A tryptophan stands in a loop of the target, the peptide methionine sulfoxide reductase MsrA from Bacillota. A two-helix, 68-residue minibinder is modelled against this loop and its neighbours.

Target: MKKETIYLAGGCFWGTEKYMQGVDGVLETRVGYALGEKPLWNPPLKESVTYEEVCNHSGHAEAVEVVFDAEKISLTEILREYCYTIDPTSLGRQGMDIGIQYRTGIYSLTEKQRQTAQAFLDTLQKDYKQPIMIENLPLRQFIQAETYHQKYLEKNPNGYCHINFEKIAAQKAAKAEKQD

Starting binder: QSRSQKRIYRRLSALYDYLLYLRYERQQQRAAAEEAGDEERAERYDRIERRLEREIRATRQRMDELAQ

Modelled complex:
């Protein structure tokens, strides 16, 4: 087993966490607030932030820490699964959730991960006429969200979720048929 | 006066500022691509800048509507 960690922002982190927990090879998740490293726009770092502060423009994105077994699933495959849960061309919203905290992003711990993510995004762009707007940045900060938010949809199956699992399953089934 | 409207306005204002920084970044990247003679990259950044300009205008319009 070879543990690897990546941070993924895809709108409301309740749904993103629930989806990633179901991906074979994912070992652990936790939800939190992430900042990527941008040379020209770096909001002040805080020792901690709350959900309310993030909603009031701390600059953080809602994100999921995903720990996976790199011998079972590649980072590229993790990113492919993640992209089923979002509109990759959206700016500052996913579904009914509007705000910079709902922006999309891939935040890496190593330059190798960032380069793998960039190659993935370059290939994905071929499927879209509009530019993909997913951030691809080194992780600057990740603050674990309040305990209430952890595994929220596992604890509250009827809770709000912006992700359409049935649609994703259909998309994946269609892709499998094309390979035949 | 509405707390909900003030919260929405603040979210849009933060998004507006973020979009301005994204446009600035793409402008810098396009200039660098042009200096390097990389026309394909320069055109890609230009398309992103044009989209960002539309999003900036749309976000500003929504903010103006809430400020009334």

All structures and changes in binding here are computed, not measured. Each variant is built on the best design so far, the incumbent, and compared with it. Edits always name binder residues.

E55, on helix 2, rests against target L91. Does E55Q damage binding?

Prediction: It does; binding suffers, and the variant finds no reliable placement. Glutamine keeps the shape but drops the charge, which may matter near target R93.

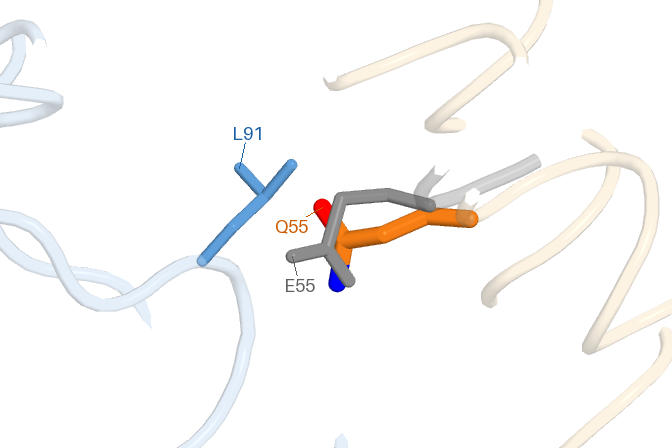
E55Q beside target L91, with the old side chain in gray, the new in orange and target residues in blue. These views use one predicted model apiece and draw its polar contacts as dashes; a bond that most other predictions lack is treated as absent in the text.

On helix 1, Y16 has no lasting target contact, while Y18 lies against target W41, I100 and R103 and hydrogen-bonds to E135. How would affinity compare with Y16E+Y18W?

Prediction: Affinity is higher, and this becomes the incumbent. W18 keeps the packing and adds target L91, though the bond to E135 goes, as does binder R10's bond to target N56. E16 makes no steady contact, so the larger ring is the likelier cause, but neither edit is tested alone.

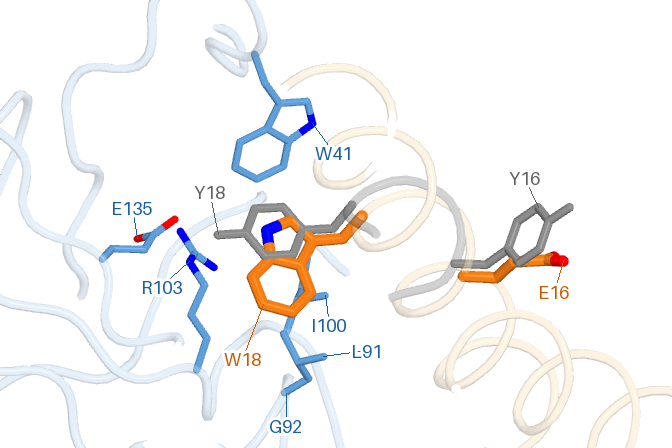
Y16E+Y18W, with target W41, L91, I100, R103 and E135.

L22, on helix 1, only grazes target K38 and L91. How does L22R alter recognition?

Prediction: Recognition worsens. R22 hydrogen-bonds to the backbone of target M133, which binder R51 now also touches, but W18 loses target W41 and E25 loses its salt bridge to target K38. A longer side chain probably unsettles its neighbours here.

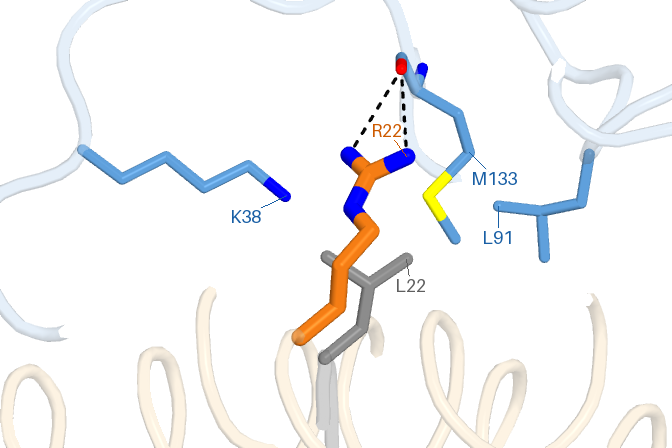
L22R with target K38, L91 and M133.

On helix 2, R47 has no stable partner and I48 sits against target P131 and M133. Where does R47Y+I48W rank?

Prediction: Below the incumbent in binding. Y47 reaches target P131 and hydrogen-bonds to the K129 backbone. W48 keeps P131 but loses M133, which binder R51 picks up. Tryptophan may fit less well than isoleucine at 48, though the edits are not separated.

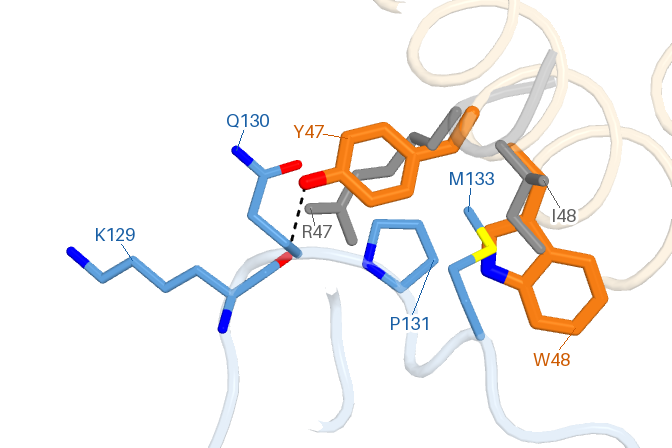
R47Y+I48W with target K129, Q130, P131 and M133.

A14, on helix 1, touches target H57. Is A14L tolerated?

Prediction: No, affinity is lost, and the binder's position becomes uncertain. Leucine's particular shape may suit this spot poorly, but no contacts are available to confirm that.

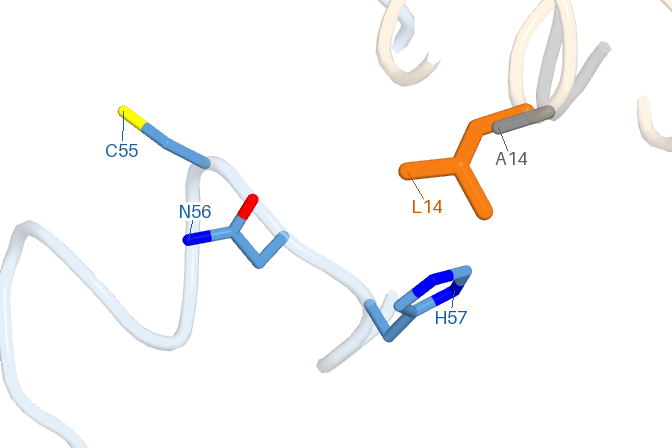
A14L with target C55, N56 and H57.

On helix 1, R10 has a backbone hydrogen bond with target H57. R11 leans on H57 and hydrogen-bonds to the backbone of target I98. Does R10M+R11Y damage binding?

Prediction: It does, and no dependable complex emerges. Losing R11's bond is a plausible cause, although two positive charges disappear together.

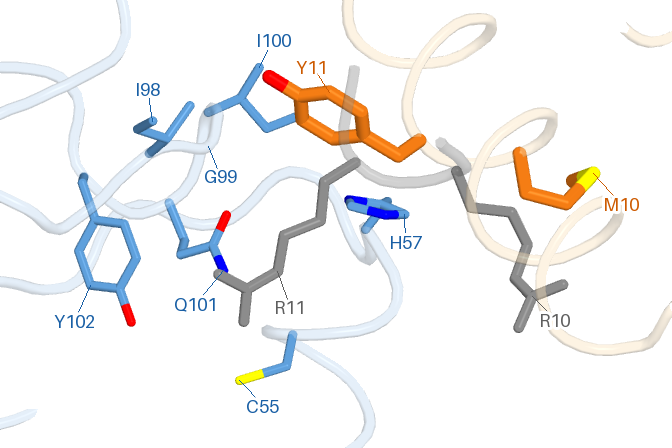
R10M+R11Y with target H57, I98, I100 and nearby residues.

Y21, on helix 1, nestles against target K38, L40 and W41, while L22 brushes K38 and L91. How would affinity compare with Y21W+L22Y?

Prediction: Affinity is far lower, with no settled binding mode. Enlarging adjacent side chains may crowd the target's loop.

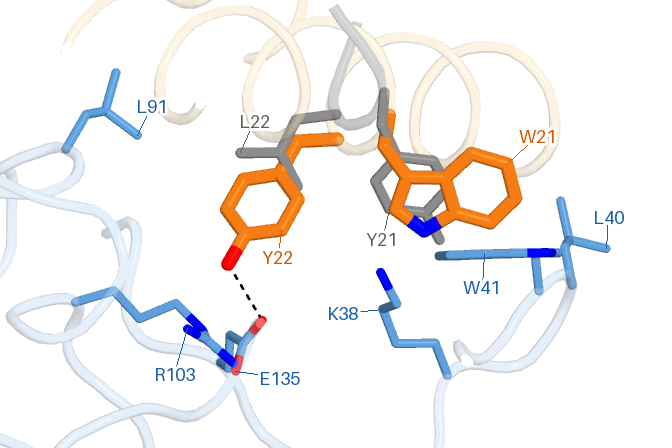
Y21W+L22Y with target K38, L40, W41 and L91.

R10 has its backbone bond with target H57, and L22 its light contact with target K38 and L91. How does R10D+L22F alter recognition?

Prediction: Recognition worsens sharply, and the placement is unreliable. The charge reversal could be responsible, but this is also another larger residue faring poorly at 22.

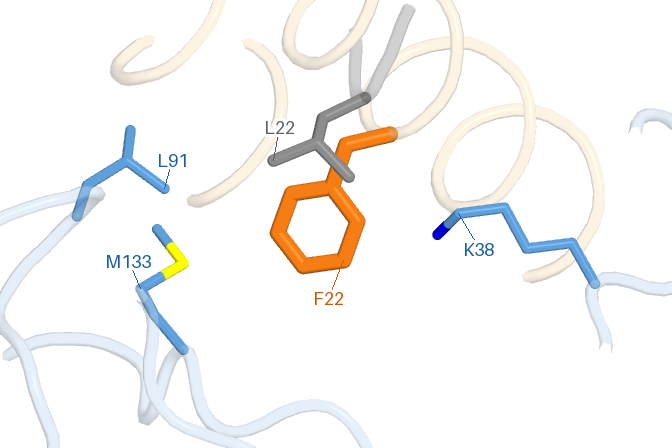
L22F with target K38, L91 and M133.

Y24, on helix 1, lies against target L40, and R10 is still bonded to target H57. Where does R10K+Y24F rank?

Prediction: About level in binding, so the incumbent stays. K10 keeps the backbone bond, while F24 has no steady contact. Lysine seems an adequate substitute, and the L40 contact at 24 may contribute little.

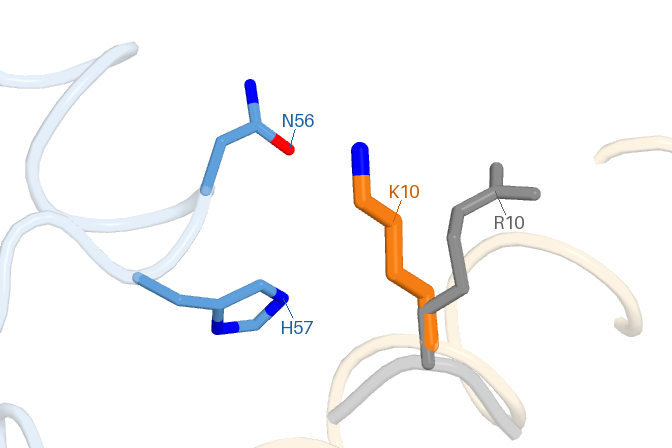
R10K with target N56 and H57.

On helix 1, L15 skims target L91, G92, I98 and I100, and E25 forms a salt bridge with target K38. Is L15Q+E25N tolerated?

Prediction: No, affinity falls and the docking is uncertain. The variant both removes a charge pair and puts a polar group beside a greasy patch; either could be costly.

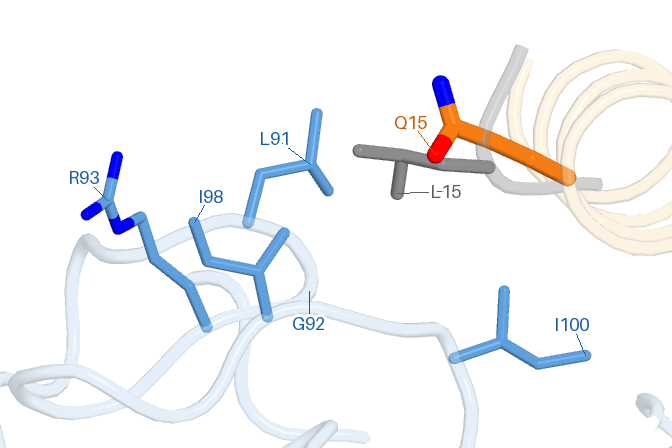
L15Q with target L91, G92, R93, I98 and I100.

L15 sits lightly on that same nonpolar patch. Does L15K alone damage binding?

Prediction: It does, severely, leaving no trustworthy pose. Lysine probably brings charge into a poorly solvated space near target R93. Even a light contact can restrict the chemistry allowed.

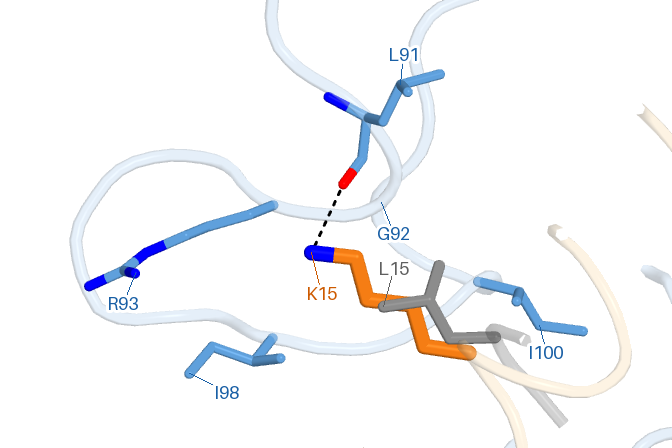
L15K with target L91, G92, R93, I98 and I100.

L19, on helix 1, presses on target L91, and E25 pairs with target K38. How would affinity compare with L19G+E25P?

Prediction: Affinity is far lower, and no clear arrangement appears. Both contacting side chains are gone, and glycine and proline tend to destabilise helices, so the fold itself may suffer.

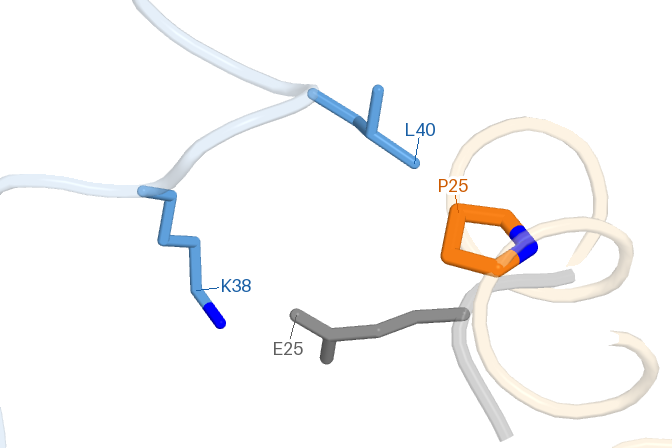
E25P with target K38 and L40, the variant overlaid on the earlier design's pose.

R11 meets target H57 and the I98 backbone, while W18 lies among target W41, L91, I100 and R103. How does R11K+W18D alter recognition?

Prediction: Recognition is much worse, with no credible placement. Aspartate cannot fill the ring's space and would sit near target E135, which probably outweighs the milder change at 11.

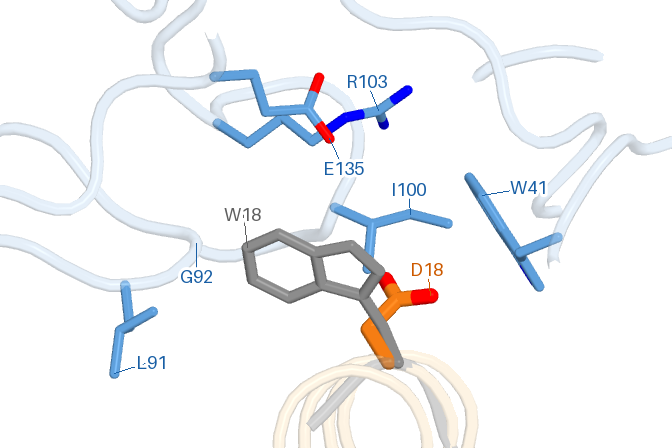
W18D with target W41, L91, I100, R103 and E135, the variant overlaid on the earlier design's pose.

R47 still lacks a steady target partner. Where does R47W rank?

Prediction: Far above the incumbent in binding, and it takes over. W47 lies against target Q125, Q130 and P131. Along helix 2, R51 gains target P131, L52 gains M133, and E55 forms a salt bridge with R93. The broad ring appears to seat the whole helix better. The earlier R47Y+I48W loss may therefore reflect W48, or tyrosine's smaller ring.

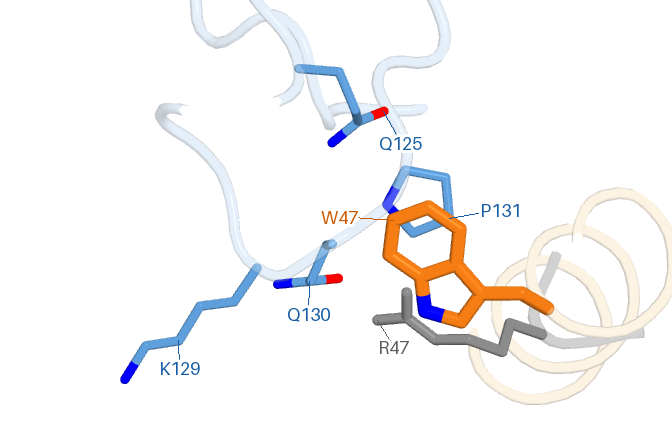
R47W with target Q125, K129, Q130 and P131.

A14 touches target H57. R62, on helix 2, has no steady contact now, though it lay near target R93 in the starting design. Is A14I+R62E tolerated?

Prediction: Yes, affinity even improves, giving a new incumbent. I14 contacts target H57 and I100, and E62 forms a salt bridge with R93, while binder R51 lets go of target L91. Either edit could explain the gain. Isoleucine may fit where leucine did not, or E62 may be compensating for it.

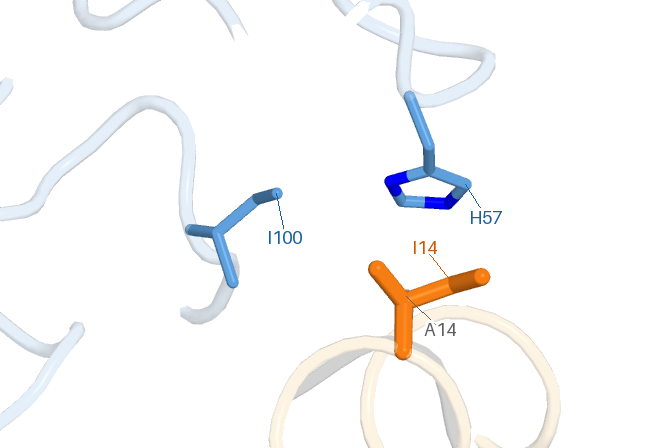
A14I with target H57 and I100.

L15 grazes the target around L91, R93 and I100. R51, on helix 2, hydrogen-bonds to the target's T89 backbone and Q130, and rests on Q130 and P131. Does L15R+R51Y damage binding?

Prediction: It does, heavily. R15 touches target L91 and bonds to its backbone. Y51 keeps T89 and P131 and adds L91 and M133, but loses Q130. Although W18 gains target G92, the R11 bond to I98, the Y21 contact with W41 and the E25 bridge to K38 all vanish. As with lysine, charge at 15 may disturb helix 1, though R51Y could share the blame.

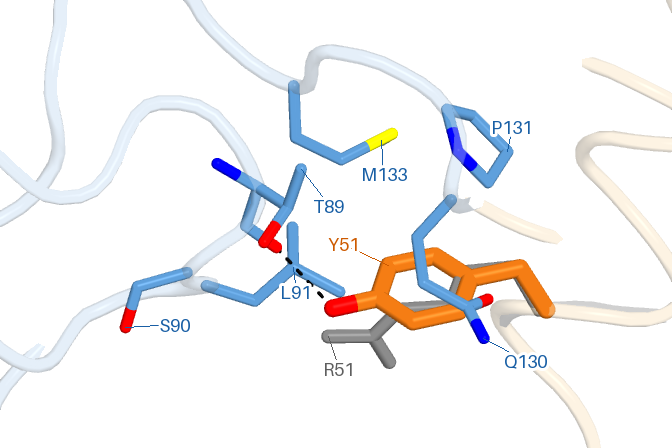
R51Y with target T89, L91, Q130, P131 and M133.

The best design carries A14I+Y16E+Y18W+R47W+R62E. It is predicted to bind far better than the start, with a confidently modelled interface.

Final binder: QSRSQKRIYRRLSILEDWLLYLRYERQQQRAAAEEAGDEERAERYDWIERRLEREIRATRQEMDELAQ

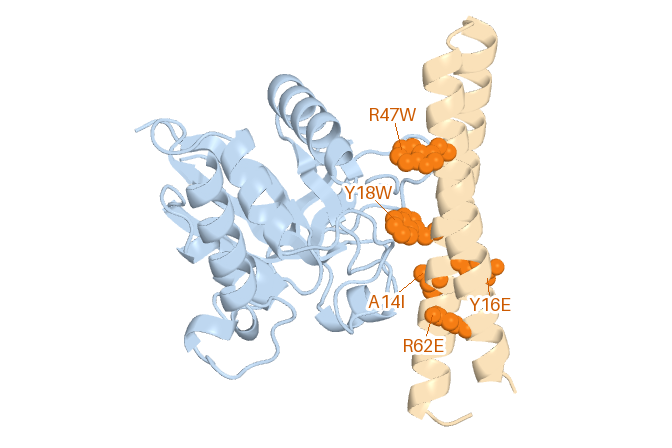
The final complex, with the target pale blue, the binder pale orange and side chains changed from the start as orange spheres.

The predictions favor a large aromatic anchor on each helix: W18 among target W41, L91, I100 and R103, and W47 against target Q125, Q130 and P131. W47 has the clearest support, as a gain from a single edit. Around these, the best model places aliphatic binder residues at 14, 15, 19, 48 and 52, covering target I100, L91 and M133, and Y21 against the target's W41 loop.

At the polar edges, the predictions favor binder glutamates at 55 and 62 for target R93 and at 25 for target K38. Binder arginines at 11 and 51 supply hydrogen bonds to the target's backbone, and R44 pairs with target D122.

They argue against positive charge at binder position 15, larger residues at 22, leucine at 14 and neutralising E55. On evidence from paired edits, they also discourage a small acid at 18, tryptophan at 21 or 48, and glycine or proline within helix 1. A new hydrogen bond is not enough when established contacts are lost to make it.